The surface covered by this nanobody is a patch of strands, loops and a little helix on a bacterial OB-fold domain-containing protein from Burkholderiales. The sequence shown may be just one domain of that protein.

Target: MKRILIAAVLTATAVMAQAQYVGPSTVPATTVKALTEQGKDDQHAVLRGKIVNSVGHERYQFDDGTGQIRIKIDKKLWPAGQPVDASTQVELLGEYDKELFGDSKFKVKQIRIL

Starting nanobody: QVQLVESGGGLVQPGGSLRLSCVDSRSISDDDYLNWYRQAPGKERELVAALNYDGSTYYADSVKGRFTISRDNAKNTVYLQMRDLKPEDTAVYYCNLWNPETLRIGPWGQGTQVTVSS

Predicted structure:
């Protein structure tokens, strides 16, 4: 009965090799409000909104309509040929840095213009 | 307050070359991102080439291998060297500066006309 199943297992190995090519991880979109109220330190997140002003030292204020959060964008992350102003809708992939003794912030890893 | 003046356009035959220049009346900052755009009649303005502060470049697929962006800080000038020009390169060419510190895309100048025809 179950001892005949061993021969079928050999054919499944070729199929598994084909299936291993898929696919990048996706980080679910969230909001500034959700991050600031329920976010965990080092939580990866995707935010959609606008970078509304610079505050110096590679830091900016970001607003998505649910709240504002300080973000950090290393100079090298700004892609060539994609200028951004306060009216530009963007998607930010990054990490939430929860601070015990100061303002929490979002460290940007990637910028995409929507 | 920023005033960019494009020059170096003209009429050229297919396969020809032109070098466009862009001069800012004030000094170009090392932090400025330098961009060349073009607008053909009846089309939207498109990014052609960009030069970041760190020397990295971007080129639109339609111009890769034919166009080269560069800067000369001593002359406060940005160049677009165009080679192997084609009729589809016919457009008004604009330069623009962007600085992430201000998050502003500057106003457009009058541009310089490039016409490629046989």
């Amino acid at each position: 009965m179950k001892r005949i199943l061993i021969a079928a297992v050999l054919t499944a190995t070729a199929v598994m090799a084909q299936a291993q090519y898929v696919g990048p991880s996706t980080v679910p979109a969230t909001t500034v409000k959700a991050l600031t109220e329920q976010g965990k330190d080092d939580q990866h997140a995707v935010l959609r909104g606008k970078i509304v002003n610079s505050v110096g030292h590679e830091r900016y204020q970001f607003d998505d309509g649910t709240g504002q959060i300080r973000i950090k964008i290393d100079k090298k992350l700004w892609p060539a040929g994609q200028p951004v102003d306060a009216s530009t809708q963007v998607e930010l992939l990054g990490e939430y840095d929860k601070e015990l003794f100061g303002d929490s912030k979002f460290k940007v890893k990637q910028i995409r213009i929507l | 307050q920023v005033q960019l003046v494009e020059s170096g356009g003209g009429l050229v035959q297919p396969g020809g070359s032109l070098r466009l220049s862009c001069v800012d009346s004030r000094s170009i900052s090392d932090d400025d991102y330098l961009n060349w755009y073009r607008q053909a009649p009846g089309k939207e303005r498109e990014l052609v080439a960009a030069l970041n502060y760190d020397g990295s470049t971007y080129y639109a697929d339609s111009v890769k291998g034919r166009f080269t962006i560069s800067r000369d800080n001593a002359k406060n000038t940005v160049y677009l060297q165009m080679r192997d020009l084609k009729p589809e390169d016919t457009a008004v060419y604009y330069c623009n500066l962007w600085n992430p510190e201000t998050l502003r895309i500057g106003p457009w100048g009058q541009g310089t006309q490039v016409t490629v025809s046989s």

Every structure and outcome here comes from computation, and no affinity has been measured. Numbering runs sequentially along each chain, without an antibody numbering scheme. Each candidate is built on the working design, the best so far, and compared with it. Changes always belong to the binder.

The first candidate is A50L+Y53E+R104F. In CDR2, A50 grazes the target's A80 and G81, while Y53 lies against its K75. R104, in CDR3, has no lasting contact. As a result of these changes, predicted affinity falls. No reliable pose emerges, so crowding at position 50 and loss of the ring at 53 are only possible explanations.

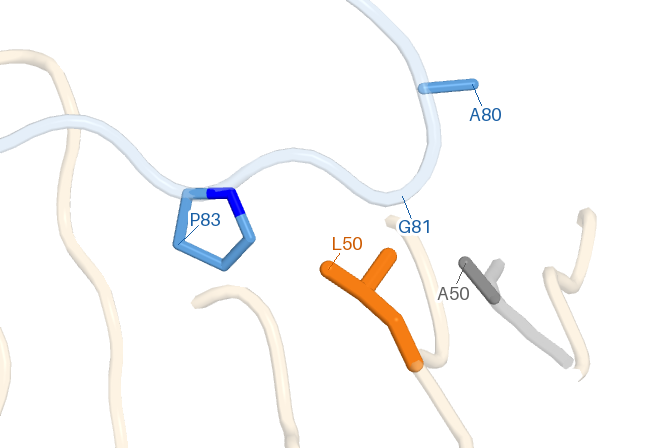
A50L beside target A80, G81 and P83, with the old side chain gray, the new one orange and target residues blue, as in all close-ups. These views use one predicted model apiece and draw its polar contacts as dashes; the description keeps to bonds found in a majority of the models.

Next comes Y33H alone, in CDR1, where the tyrosine rests on the target's W78. Against the target, this makes for a better predicted binder, and it becomes the working design. Histidine keeps the W78 contact, while the binder's L103 loses its own. The smaller ring may fit more comfortably beside the tryptophan, though no added contact explains the gain.

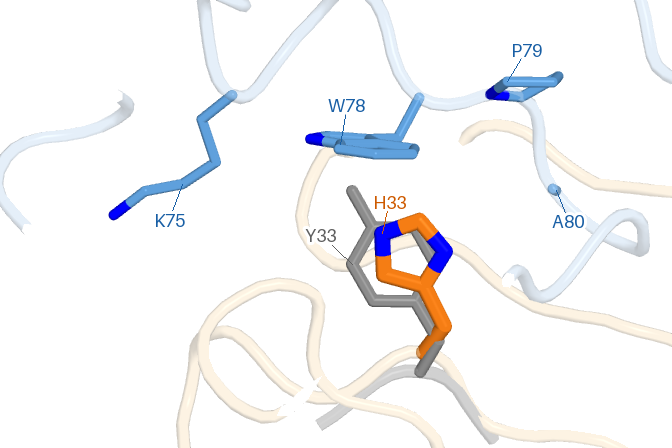
Y33H with target K75, W78, P79 and A80.

S56T+L103A alters a CDR2 serine that brushes target A80 and a CDR3 leucine nestled against target I51, N53 and Y60. The prediction reads as a much worse binder, with no trustworthy pose. Alanine probably cannot fill the leucine's largely hydrophobic site, although the threonine may share the blame.

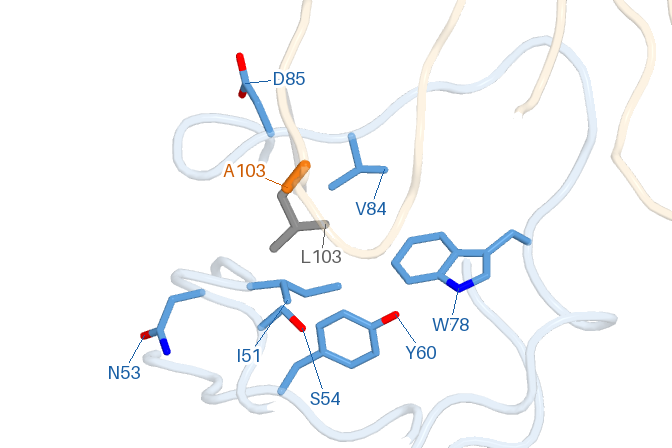
L103A laid onto the earlier design's pose, near target I51, N53, Y60 and W78.

W98L+P100Y+I105R reworks CDR3. W98 lies across target W78, P83 and V84 and hydrogen-bonds to the V84 backbone. P100 also meets W78, and I105 touches target P83 and D85. This variant's predicted affinity sinks below that of the working design. Its placement is uncertain, but giving up a broad aromatic face and a loop-stiffening proline could each be costly.

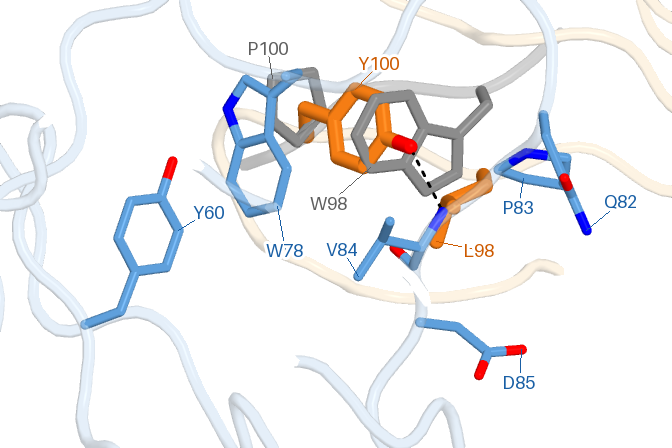
P100Y and W98L near target Y60, W78, P83 and V84.

E101Q+R104A removes opposite charges from CDR3, where E101 hydrogen-bonds to target S54 and R104 skims target V84. If these changes are introduced, the predicted verdict is about the same binding, so the working design stays. Q101 bonds to S54 through its own backbone, A104 makes no regular contact, and L103 regains W78. Neither charge seems essential, at least when both go together.

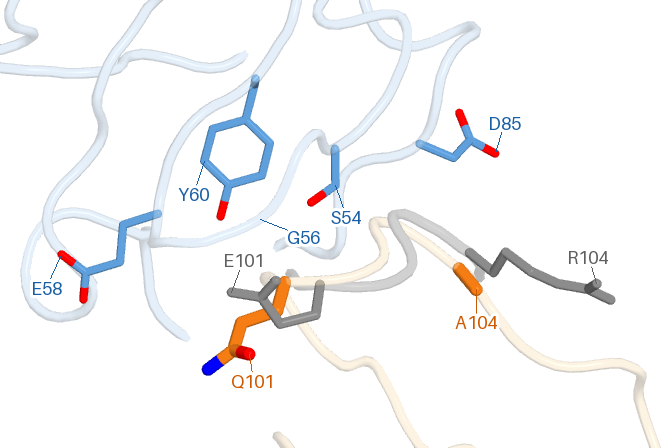
E101Q and R104A near target S54, G56, E58 and D85.

A50P+Y53N returns to CDR2, where A50 now sits against target A80 and Y53 against K75. With this pair, affinity is predicted to drop, and the binder cannot be placed with confidence. Proline may distort the backbone, while asparagine offers little surface to the lysine's hydrocarbon stem.

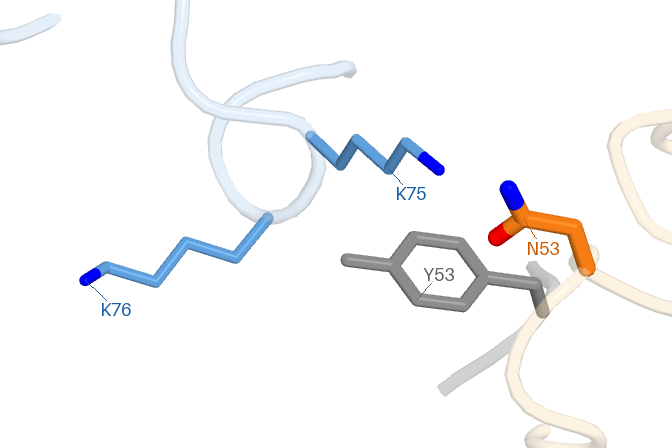
Y53N beside target K75 and K76.

In T57M+R104V+I105K, the outgoing T57 of CDR2 and R104 lightly touch target A80 and V84 respectively, and I105 rests on P83 and D85. The combination makes for a worse predicted binder. K105 forms a salt bridge with D85, E101 bonds to the backbone of target H57 and E58, and L103 reaches W78. However, M57 and V104 hold no contact, and the binder's Y58 leaves A80. An exposed salt bridge may repay too little, since both charges must shed water to form it.

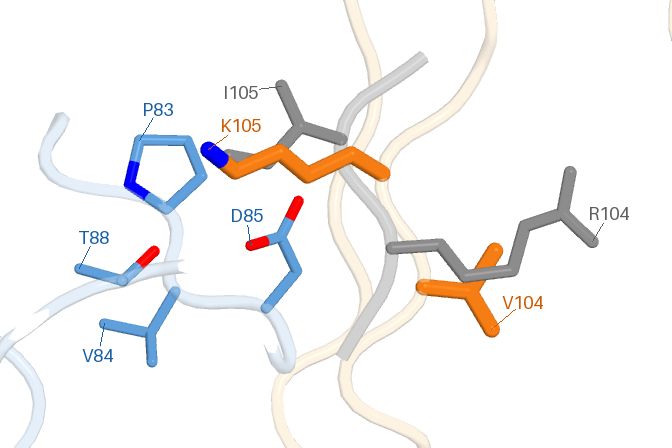
I105K and R104V near target P83, V84 and D85.

A50G+S56E changes the alanine lying against target A80 and the serine that just reaches it. This is probably a better binder by prediction, and both changes are carried forward. G50 only grazes A80 and G81, while E56 lies against A80 and hydrogen-bonds to its backbone. Extra room and a new polar contact could both help seat this target loop, but their effects cannot be separated.

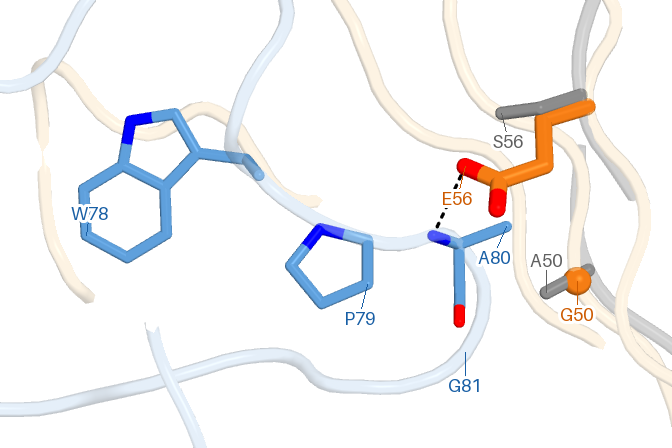
S56E and A50G beside target W78, P79, A80 and G81.

The next candidate is Y53V+L103Q+I105W. Here Y53 covers target K75 and K76 and bonds to the K76 backbone, L103 meets target N53 and Y60, and I105 spans P83 to D85. The variant's computed affinity falls far below the working design's, and no dependable pose is found. A polar amide in the leucine's site is one plausible cause, alongside the lost ring at 53 and added bulk at 105.

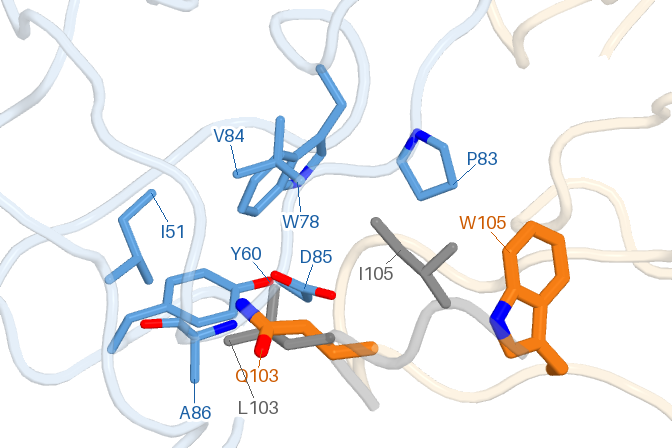
L103Q and I105W near target I51, Y60, W78 and P83 to D85.

H33L+L51V+N52L+E56Y replaces the histidine on target W78 and the CDR2 residues around A80: L51 brushes it, N52 presses on it, and E56 bonds to its backbone. If all are introduced, the expected verdict is severe impairment. There is no convincing pose to inspect, but these hydrophobic replacements may suit a loop with exposed backbone groups poorly.

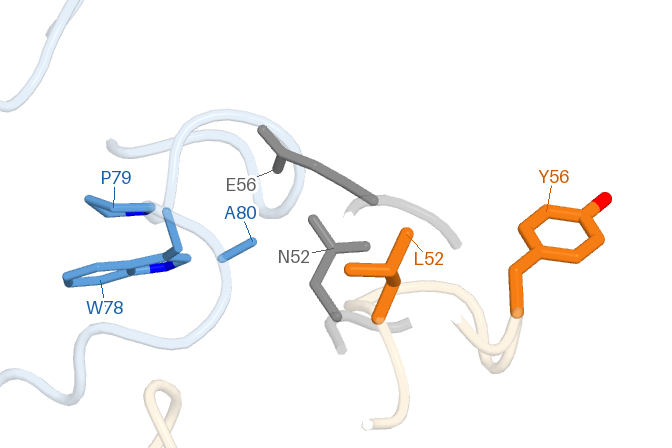
N52L and E56Y beside target W78, P79 and A80.

L103V+I105F exchanges hydrophobic residues for others of different shape. The leucine touches target N53 and Y60, and the isoleucine P83, V84 and D85. As a result, much of the predicted affinity is lost, along with any clear pose. Valine is shorter and branches nearer the backbone, so it may miss leucine's partners, or the phenylalanine may crowd its site.

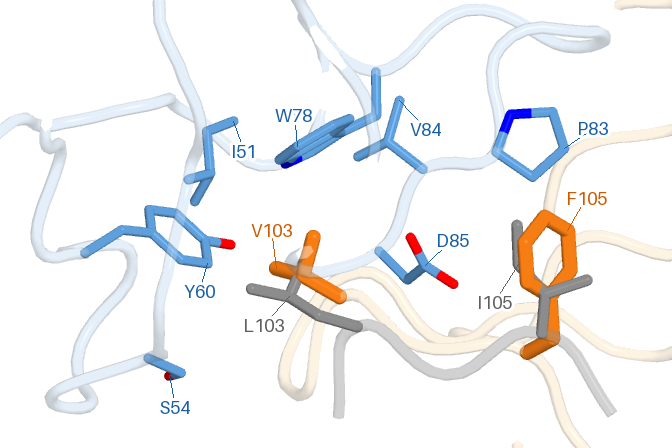
L103V and I105F near target I51, Y60, W78 and P83 to D85.

In L34M+Y53F+G106S, neither L34 in CDR1 nor G106 in CDR3 keeps contact with the target, while Y53 lies on K75 and K76 and bonds to the K76 backbone. The set makes for a better predicted binder and becomes the working design. F53 stays on both lysines without the hydrogen bond, suggesting that the ring matters more than its hydroxyl. E101 gives up a bond to target S54 but gains G56 and the backbone of H57 and E58, while L103 leaves N53 and I105 leaves P83. M34 and S106 remain off the target, though they might influence loop shape.

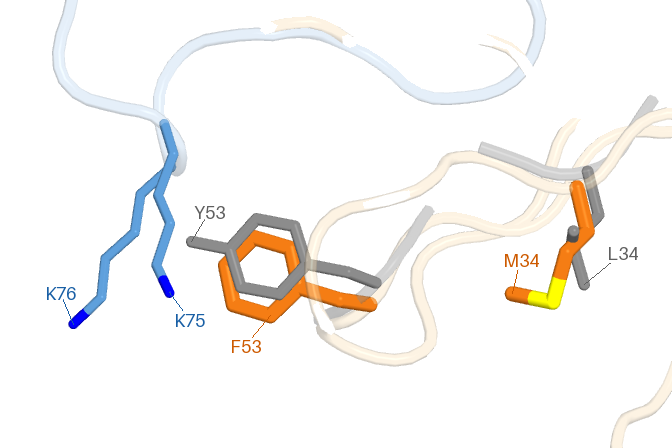
Y53F and L34M, with target K75 and K76.

E101Y+L103M alters the glutamate that now engages target S54 and G56 to E58, and the leucine now set against I51, Y60 and W78. The computed assessment is a far worse binder, without a credible pose. Tyrosine may be too large for that turn of the target, and flexible methionine may not reproduce leucine's fit.

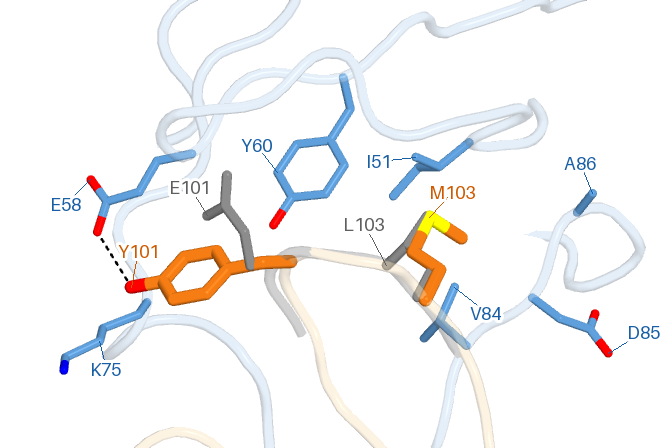
L103M and E101Y near target I51, E58 and Y60.

G50F+E56D acts on residues with only faint contacts at this stage, G50 with target A80 and G81 and E56 with A80. The variant's predicted affinity sinks well below the working design's. F50 lies against A80 and G81, D56 loses touch, and CDR3 picks up target N53, P83 and D85. Meanwhile H33 comes off W78, and N52 and Y58 come off A80. The large ring may act as a wedge, making its own contacts at its neighbors' expense.

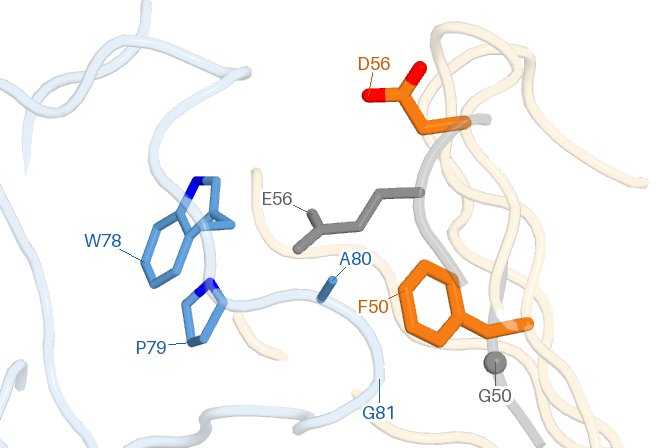
G50F and E56D beside target W78, P79, A80 and G81.

E56P+L103G replaces the glutamate skimming target A80 and the leucine on I51, Y60 and W78. If the pair is introduced, binding is predicted to suffer badly, and no pose is secure. Glycine would leave the hydrophobic site empty, and proline could also strain CDR2.

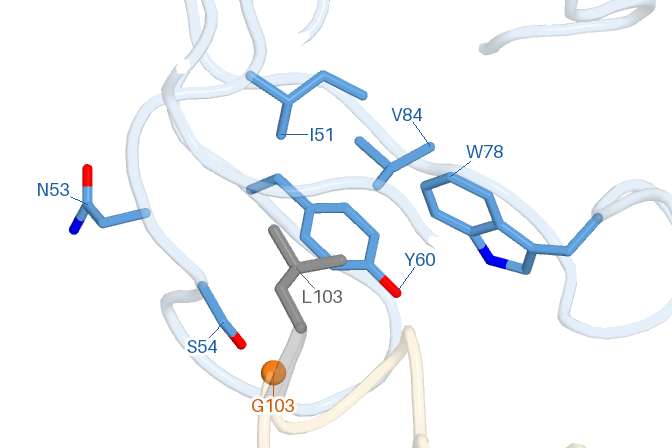
L103G laid onto the earlier design's pose, near target I51, Y60 and W78.

N52L+Y58W changes CDR2 residues that flank the target loop, N52 against A80 and Y58 against A80 and G81. As a result, predicted affinity drops sharply. The new side chains keep the same partners, but H33 loses W78, E101 loses G56 and L103 loses I51. Extra bulk here may shift the binder enough to loosen distant contacts.

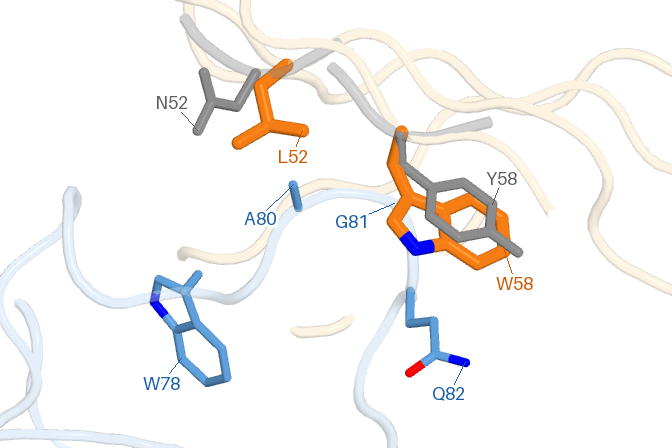
Y58W and N52L beside target W78, A80, G81 and Q82.

E56G+Y58N+E101D shortens the glutamate grazing target A80, the tyrosine on A80 and G81, and the glutamate along S54 to E58. This makes for a worse predicted binder. G56 of the binder still brushes A80, N58 keeps only A80, and D101 keeps only its backbone bond to S54, although L103 regains N53. The smaller side chains may give up too much contact.

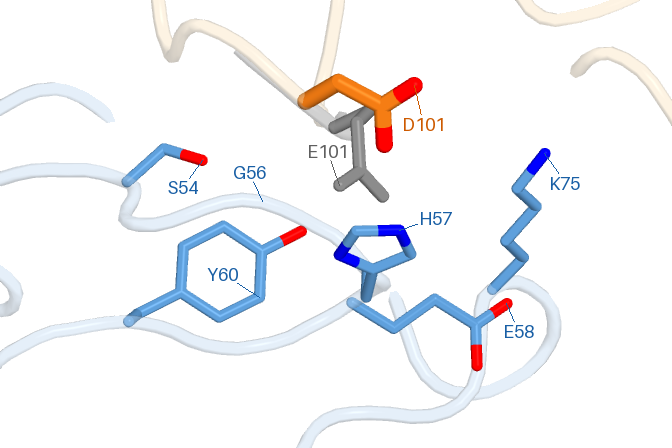
E101D near target S54, G56, H57 and E58.

D31T+Y58N+E101D repeats the changes to Y58, on target A80 and G81, and E101, along S54 to E58. It keeps E56 and instead alters D31, a CDR1 residue salt-bridged to target K75. The prediction is probably a neutral change, and the working design stands. T31 rests on K75, D101 again keeps just S54, L103 regains N53, and N58 now bonds to the A80 backbone. Keeping E56 or adding T31 could explain the difference from the previous candidate.

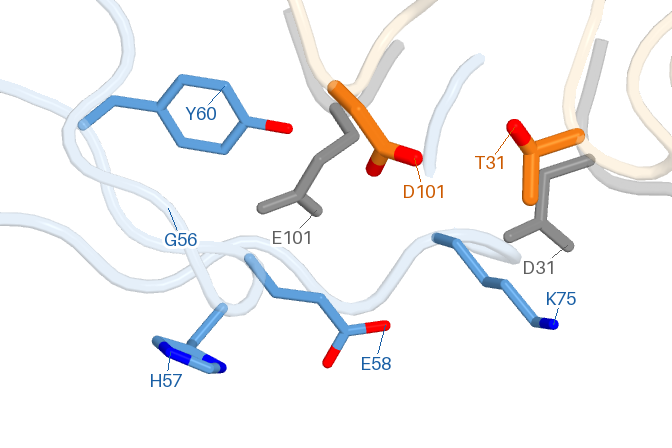
E101D and D31T near target G56, H57, E58 and K75.

D31T+T57V+Y58N+N99D again replaces the salt bridge to target K75 and the tyrosine on A80 and G81. It also changes T57, which skims A80, and N99, a CDR3 residue with no settled contact. This variant's predicted affinity rises above the working design's, and all its changes are kept. N58 bonds to the A80 backbone, T31 and V57 touch the target only lightly, and D99 stays clear. E101 loses G56 and L103 loses I51. Compared with the previous candidate, retaining the longer E101 may help, but V57 or D99 could also contribute.

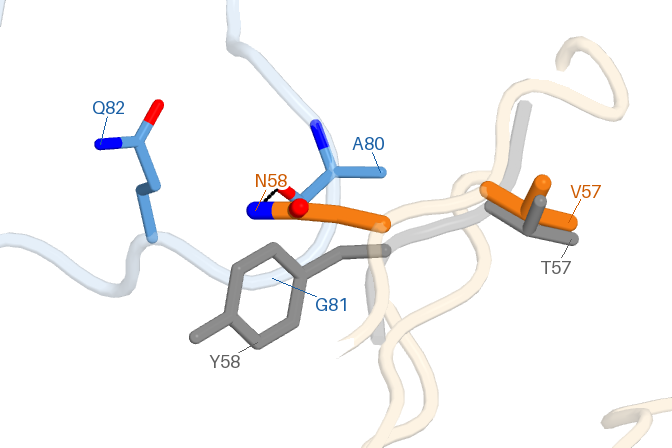
Y58N and T57V beside target A80, G81 and Q82.

That candidate is the best overall, carrying D31T+Y33H+L34M+A50G+Y53F+S56E+T57V+Y58N+N99D+G106S. It is predicted to bind far better than the starting nanobody, with moderate confidence in the modelled interface.

Final nanobody: QVQLVESGGGLVQPGGSLRLSCVDSRSISDTDHMNWYRQAPGKERELVAGLNFDGEVNYADSVKGRFTISRDNAKNTVYLQMRDLKPEDTAVYYCNLWDPETLRISPWGQGTQVTVSS

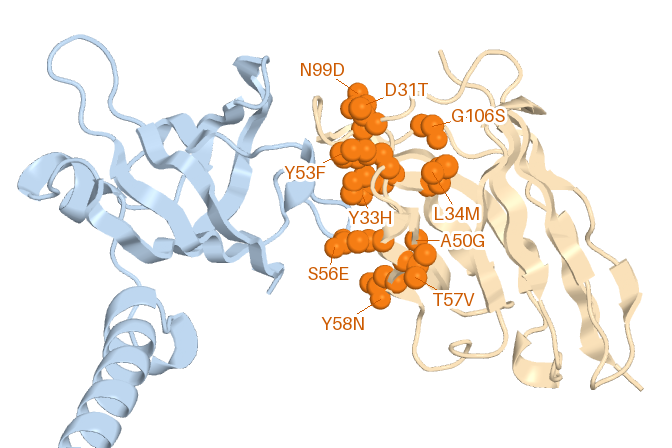
The whole final complex, with the target pale blue, the binder pale orange and side chains that differ from the start as orange spheres.

The predictions favor a close hydrophobic and aromatic fit around the target's W78, supplied by the binder's H33, W98, P100 and L103. W98 also covers target P83 and V84, and L103 and P100 engage Y60. Leucine looks especially worth keeping at 103: every candidate replacing it fares far worse, though each carries other changes too.

Around target A80 and G81, the predictions prefer glycine at binder position 50, asparagine at 52 and 58, and glutamate at 56, with framework L47 resting on G81 and P83. An aromatic ring at 53 suits the stems of target K75 and K76, while the salt bridge from position 31 appears dispensable. Glutamate at 101 reaches the target backbone at H57, although glutamine is tolerated in one pairing.

The combinations to avoid, on these predictions, add bulk beside the A80 loop, remove the ring at 53 or 98, or replace the leucine at 103. Large or positively charged residues at 105 also appear only in candidates that fare worse, even when a new salt bridge forms.